The starting design was an 81-residue helical minibinder that lay against the dihydrolipoamide acetyltransferase component of the pyruvate dehydrogenase complex from Pseudomonadota. All structures and binding effects described here were computed, and experiments might show otherwise.

Target sequence: MSVDLDLERLLALRQDINREVPGVKISVNDLLVKACALALVAVPDVNIQFDEAAQSIRRFTDADISVAVALPAGLITPIVRSANRKSISDISNEIHSLVTRAKAGTLKPEEFQGGTFSLSNLGMLGVRQFDAIINPPQSAILAIGAGEVRAVVRDGQIVARQQMTVSLSCDHRVIDGAAGAAFLRELKRLIETPTLMFIQETSYAR

Starting binder sequence: SIRMRDLKGLSGEEALRKLRRAFEKLKGRDDEEAKREAAIILGMLMIVMLSNNMQEHPEAKELTKELFEVMGDIADKLWDF

Predicted structure:
């Protein structure tokens, strides 16, 4: 299932942060990782895994986000653990470190095995939209396409807005369509009102 | 230039072969257009691998390696945006 995300406010916020906060250079990908992590906390029925050996469902409190990275040796999925508890700047620094060490071949197995949810962002490669296959034992994956300017209707007028298409793939054995839709609705809310990612912290955010 | 619509309805193996053929037009080039086209082919190859569980497929891995060789310096910036 897929939704379109309006990036206008997100891109403006990103520009403001990167201009005004010394030593910070956050990406759209960093914001998407944080937004996914927060949406998983809000809709925990998507933050689950099916344990085939035990024939049971594992439910997770924290969001450990596996981020797909293409390297000359193939695909690897470094993990931003407990992304729901980390600031966007800490997520940004962690992703940079993980990617650098993935390129160098120095990631430890625990740094790319055992995430709770997967994110594959191919927007930097110009891919508009795609569907990704779930990485077992995980039960869901988000495929992120390129941001692009599109003609959209707003208040009866055709206007140009920065848009992005995202696609959620879910394991039907454990995640129903209502849970998947609730996750995408929360993700859309956070991306389109991105200040919510900075002021919604709870007792487990430190 | 090859695009996702050119892969519609193909099996993972058929799509891989089509992406291999598109890459052969870039082989040995080092101009900016070839680098950009290699990045586009890599994006489509990643989709094929993820959509068909071909991450360990030998021919997909070899094509990945060759695409990175053509991309050269832009490969270092792939995740820095």
């Amino acid at each position: 299932m897929s939704v379109d995300l309006d990036l206008e406010r997100l891109l403006a916020l990103r520009q403001d942060i990167n201009r005004e906060v010394p030593g910070v250079k956050i990406s759209v990908n960093d914001l998407l990782v944080k937004a996914c992590a927060l949406a998983l906390v809000a809709v925990p029925d998507v933050n689950i895994q099916f344990d085939e050996a035990a024939q049971s469902i594992r439910r997770f409190t924290d969001a450990d986000i596996s981020v797909a990275v293409a390297l000359p040796a193939g695909l690897i999925t470094p993990i931003v653990r407990s992304a729901n508890r980390k600031s966007i700047s800490d997520i940004s620094n962690e992703i940079h470190s993980l990617v650098t060490r993935a390129k160098a071949g120095t990631l430890k197995p625990e740094e790319f095995q055992g995430g709770t949810f997967s994110l594959s962002n191919l927007g930097m490669l110009g891919v508009r939209q795609f569907d990704a296959i779930i990485n077992p034992p995980q039960s869901a994956i988000l495929a992120i396409g390129a941001g692009e300017v599109r003609a959209v209707v707003r208040d009866g007028q055709i206007v140009a807005r920065q848009q992005m298409t995202v696609s959620l793939s879910c394991d039907h054995r454990v995640i129903d369509g209502a849970a998947g839709a609730a996750f995408l609705r929360e993700l859309k809310r956070l991306i389109e009102t991105p200040t919510l990612m900075f002021i919604q912290e709870t007792s487990y955010a430190r | 230039s090859i695009r996702m619509r050119d892969l519609k309805g193909l099996s993972g193996e058929e799509a891989l072969r089509k992406l291999r053929r598109a890459f052969e037009k870039l082989k040995g080039r080092d101009d900016e257009e070839a680098k950009r086209e290699a990045a586009i082919i890599l994006g489509m190859l990643m989709i094929v691998m993820l959509s068909n569980n071909m991450q360990e497929h030998p021919e997909a891995k070899e094509l990945t390696k060759e695409l990175f060789e053509v991309m050269g310096d832009i490969a270092d910036k792939l995740w820095d945006f």

The interface was largely hydrophobic. The binder's second helix set Leu42, Met46, Ile47, Met49 and Leu50 against a target surface formed by the strand residues Ala70 and Leu75 and the loop residues Leu122, Leu125 and Phe130. Phe68, in the third helix, covered target Ala70 to Pro72, while Leu78, Trp79 and Phe81 extended the interface at the binder's C-terminus. Each mutant was compared with the incumbent, the best design up to that point.

The first mutant changed Gln55 to Met and Trp79 to Tyr, both in binder loops. Gln55 had rested on target Leu75, and Trp79 on Val69, Ala70, Val99 and Met124. The pair is best thought of as roughly neutral for predicted binding, and it was not kept. Met55 still met Leu75, while Tyr79 retained Val69 and hydrogen-bonded to the Ala70 backbone, perhaps offsetting the packing lost with the larger ring.

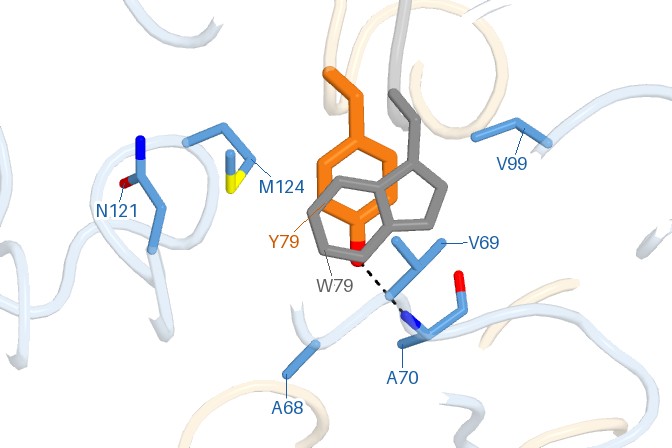
Trp79 to Tyr, with the old side chain gray, the new one orange, and target residues including Val69, Ala70 and Met124 blue. In every panel, a dashed line is a polar contact in that particular model; the description keeps to bonds found in a majority of the models.

The next mutant combined Asn52 to Arg, at a second-helix site without stable target contact, with Trp79 to Phe, again replacing the indole that spanned target Val69 to Met124. In this variant the modelled hold on the target was about the same, and the incumbent stayed. Arg52 found no lasting partner, Phe79 lay on target Leu125 instead, and binder Phe81 lost Met124. Position 79 appeared to accept different aromatic rings.

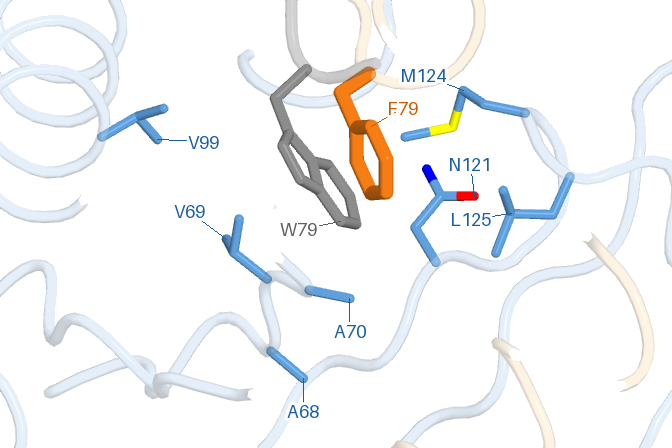
Trp79 to Phe, shown with target Val69, Ala70, Val99, Met124 and Leu125.

Gly43 to Ile was then paired with Leu78 to Met. Gly43, in the second helix, had grazed target Leu122, Leu125 and Val127, and Leu78, in the fourth, had leaned on Leu125. In silico, the pair lowered the expected affinity and was dropped. No reliable binding arrangement emerged. A branched side chain may not fit where glycine allowed a close approach, although neither mutation was tested alone.

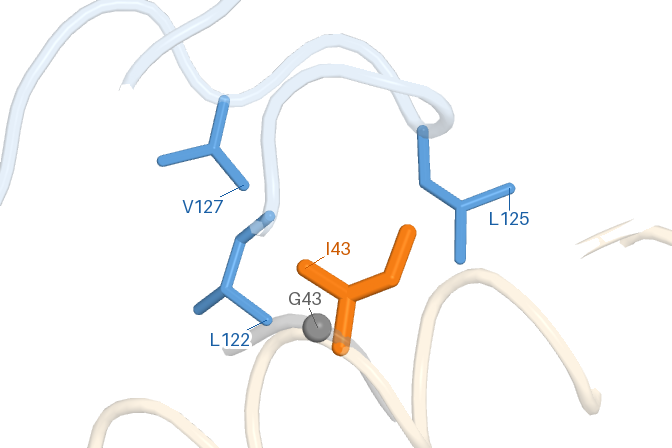
Gly43 to Ile, beside target Leu122, Leu125 and Val127.

Another mutant changed Leu42 to Val and Asp80 to Phe. Leu42 had contacted target Leu125, whereas Asp80, in the binder's tail, had only brushed His96. This set underperformed the incumbent in prediction and could not be placed on the target with confidence. Valine is shorter than leucine and less suited to helices, but the bulky newcomer in the tail could equally have been responsible.

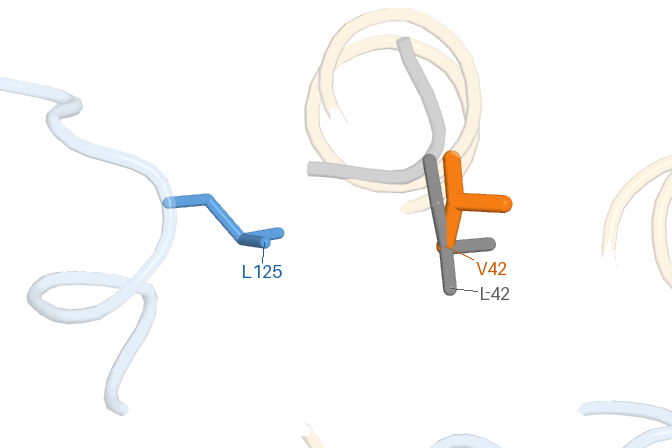
Leu42 to Val, with target Leu125.

Leu42 to Lys and Leu50 to Phe altered second-helix residues that had lain against target Leu125 and Leu75, respectively. As far as predicted binding went, the combination was detrimental. Its position on the target was uncertain, so the cause can only be guessed: a charge beside a hydrophobic residue, crowding by the ring, or both.

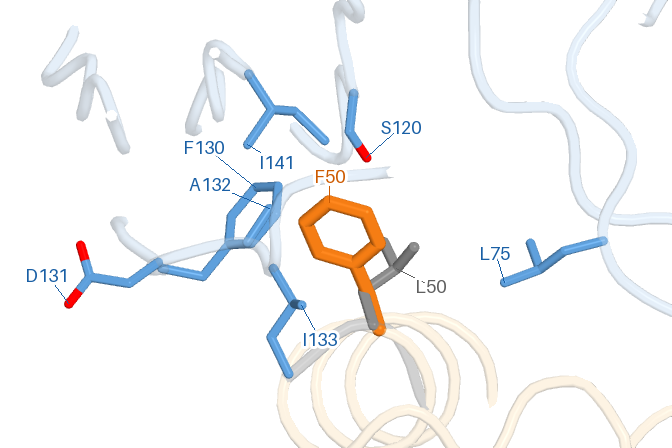
Leu50 to Phe, with the mutant laid onto the earlier design's pose near target Leu75, Phe130 and Ile133.

Ile40 to Pro affected a second-helix residue at the fringe of target Leu125. It can be regarded as neutral for computed binding, and the starting design remained the incumbent. Pro40 made only glancing contact with Leu125 and Val127. Proline usually disturbs helices, and these contacts did not explain why it was tolerated.

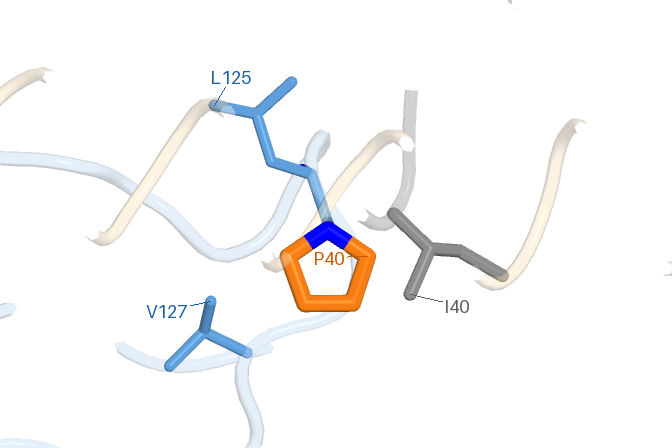
Ile40 to Pro, near target Leu125 and Val127.

Ile47 to Met was next combined with Trp79 to Tyr. Ile47, in the second helix, had engaged target Leu122 and Phe130, and Trp79 the patch around Val69. The variant's predicted hold was stronger, and it became the incumbent. Met47 kept Phe130, while Tyr79 hydrogen-bonded to the Ala70 backbone and contacted Val69, Leu71, Val99 and Lys103. Since the same tyrosine had appeared in a neutral mutant, flexible methionine may have helped it settle differently, but neither mutation can be credited alone.

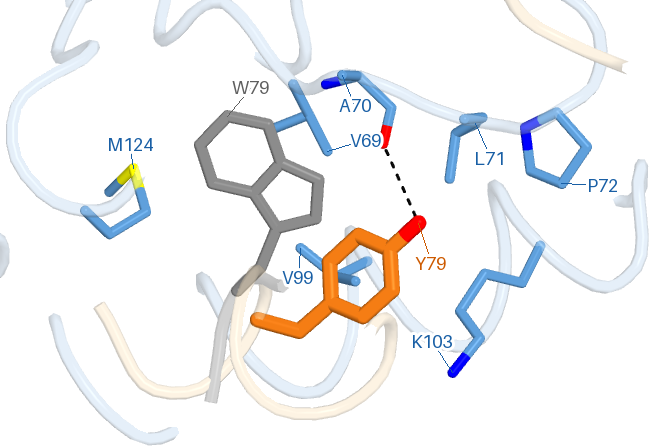
Trp79 to Tyr, among target Val69, Ala70, Leu71, Val99 and Lys103.

On this background, Met49 to Trp replaced a second-helix side chain that rested on target Leu75. The computed affinity fell, and methionine was retained. Trp49 still contacted Leu75, so the contacts offered no clear cause, though a rigid indole may have been harder to accommodate.

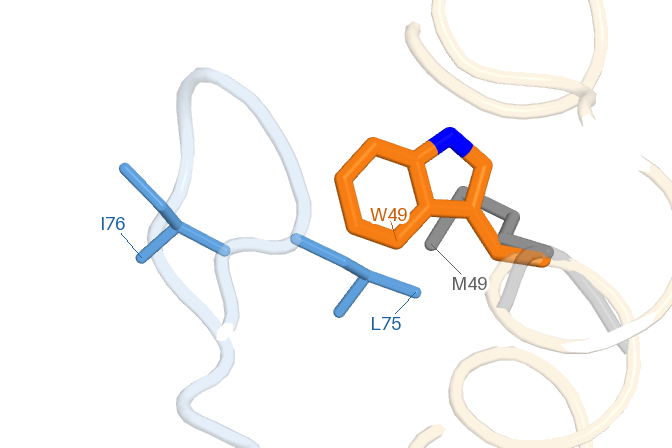
Met49 to Trp near target Leu75 and Ile76, with the old binder laid onto the new pose.

Leu50 to Val followed. In the incumbent, Leu50 touched target Leu75 and Phe130 and shared a backbone-to-backbone hydrogen bond with Ile133. The mutant was predicted to underperform it. Val50 kept only Leu75, suggesting that leucine's reach helped to bridge the hydrophobic surface and position the backbone for that bond.

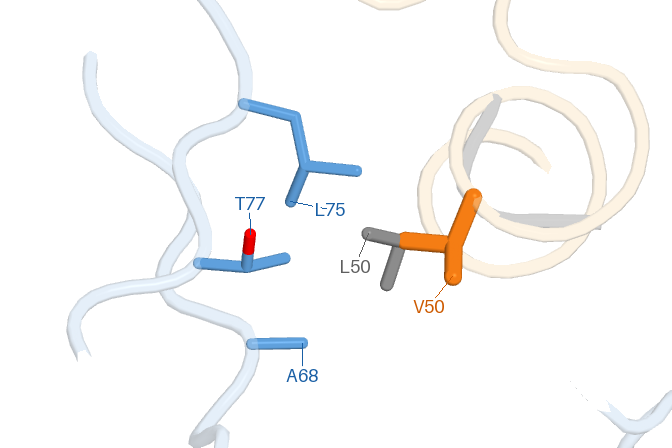
Leu50 to Val near target Ala68, Leu75 and Thr77, with the old binder laid onto the new pose.

Phe68 to Tyr added a hydroxyl to the third-helix ring covering target Ala70, Leu71 and Pro72. For modelled binding, the mutation was detrimental. Tyr68 preserved those contacts and gained a hydrogen bond to the Ala70 backbone, but binder Leu42 lost Leu125 and binder Tyr79 lost Leu71. Satisfying the hydroxyl may have shifted the binder at the expense of packing elsewhere.

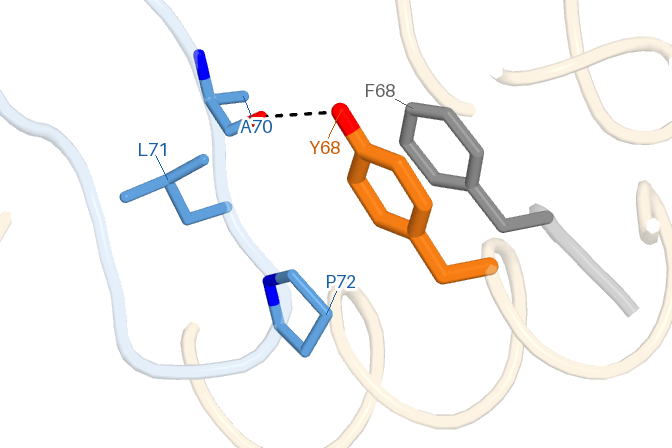
Phe68 to Tyr, with target Ala70, Leu71 and Pro72.

Ser11 to Thr, at a loop site with no persistent target contact, came with Thr64 to Met, at a third-helix site touching target Pro72. The two amounted to a neutral change in predicted binding and were not carried forward. Thr11 remained unengaged, and Met64 reached Ala70, Gly74 and Leu75, apparently trading one patch for another of similar value.

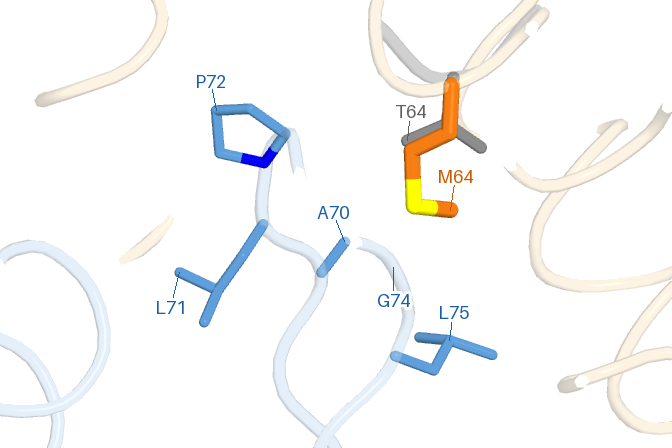
Thr64 to Met, beside target Ala70, Pro72, Gly74 and Leu75.

Met46 to Leu changed the second-helix residue seated among target Ala70, Leu75 and Leu122. In this variant the modelled hold was far stronger, and it became the incumbent. Leu46 had the same partners. Elsewhere, binder Asn53 gained contact with Ile133, Phe81 exchanged a backbone hydrogen bond to target Ser27 for packing against it, and Tyr79 lost Leu71. The contacts alone did not explain so large a gain, but the less flexible, branched leucine may have fitted the site more snugly.

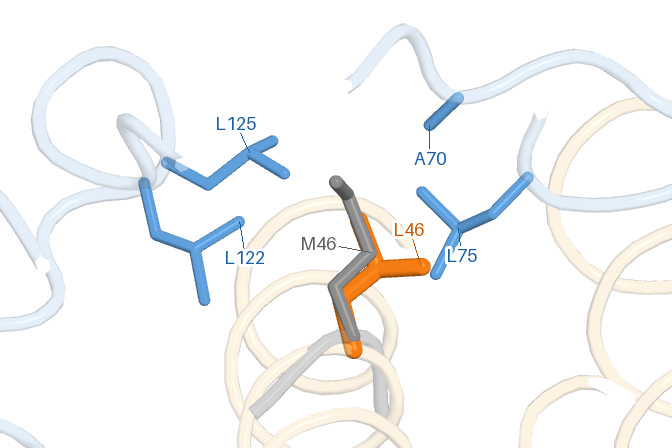
Met46 to Leu, among target Ala70, Leu75, Leu122 and Leu125.

Asn52 to Phe altered a second-helix residue that now skimmed target Ile133. In silico, affinity was expected to fall sharply, and the mutation was discarded. Phe52 engaged Ile133 no more closely, while binder Tyr79 lost packing against Ala70, and Phe81 against Ser27. Arginine had been tolerated here in an earlier pair, so size alone was an unlikely cause; the ring may have disturbed the binder's seating without finding a surface to cover.

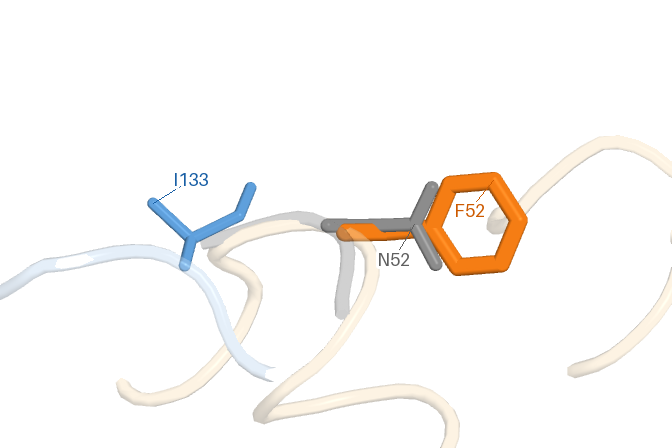
Asn52 to Phe, with target Ile133.

Thr64 to Met was then tried with Phe81 to Ser. Thr64 now only brushed target Leu71 and Pro72, and the terminal Phe81 lay on Ser27 and Asn29. This set outperformed the incumbent in prediction and replaced it. Met64 contacted Ala70, Leu71 and Gly74, Ser81 scarcely reached Ser27, and binder Tyr79 gained Met124. Methionine may have filled space that threonine now left open, or the smaller terminus may have freed the tail; the two effects were not separated.

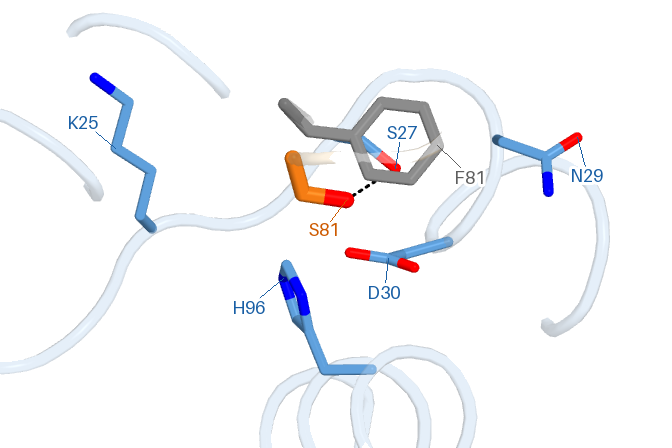
Phe81 to Ser, near target Ser27, Asn29 and His96.

Met47 to Phe placed a ring at the second-helix position that rested on target Phe130. As far as predicted binding went, it was strongly detrimental. Phe47 lost Phe130 and merely grazed Asp131, which suggested that a site accepting isoleucine or methionine could not seat a rigid aromatic group.

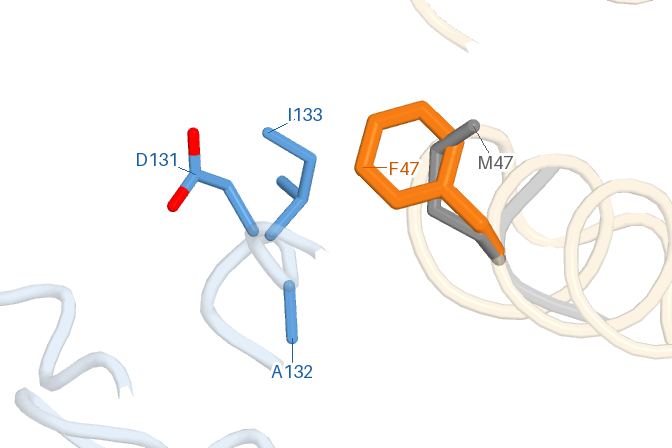
Met47 to Phe near target Asp131, Ala132 and Ile133, with the old binder laid onto the new pose.

The best design overall therefore carried Met46 to Leu, Ile47 to Met, Thr64 to Met, Trp79 to Tyr and Phe81 to Ser. It was predicted to bind far better than the starting design, with a confidently modelled interface.

Final binder sequence: SIRMRDLKGLSGEEALRKLRRAFEKLKGRDDEEAKREAAIILGMLLMVMLSNNMQEHPEAKELMKELFEVMGDIADKLYDS

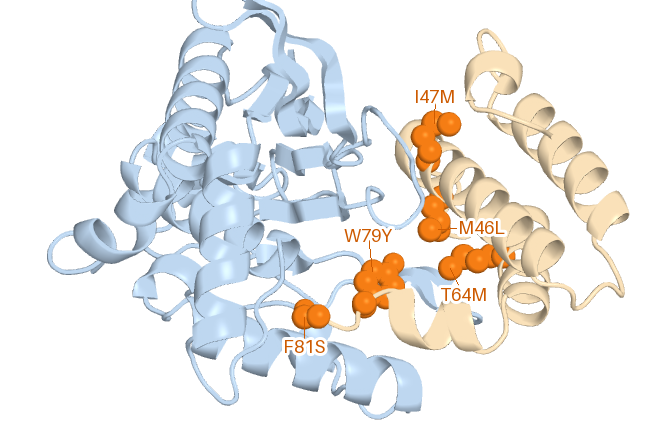
The final complex, with the target pale blue, the binder pale orange and side chains that differ from the start as orange spheres.

Taken together, the predictions favored an aliphatic face on the binder's second helix: Leu42 against target Leu125, Met47 against Phe130, Leu50 spanning Leu75, Leu122 and Phe130, and, most clearly, Leu46 among Ala70, Leu75 and Leu122. Beside this core, binder Leu50 and Ser51 hydrogen-bonded to the target backbone at Ile133 and Asp131. Phenylalanine was preferred to tyrosine at binder position 68, over target Ala70 to Pro72. With support only from paired mutations, the predictions also favored methionine at 64, serine at 81, and a tyrosine at 79 that packed against target Val69 and Met124 while bonding to the Ala70 backbone. They disfavored the aromatic replacements at binder positions 47, 49 and 52, a shorter side chain at 50 and, less certainly, bulk at 43 or the loss of leucine at 42. Fit appeared to matter more than added hydrophobic size.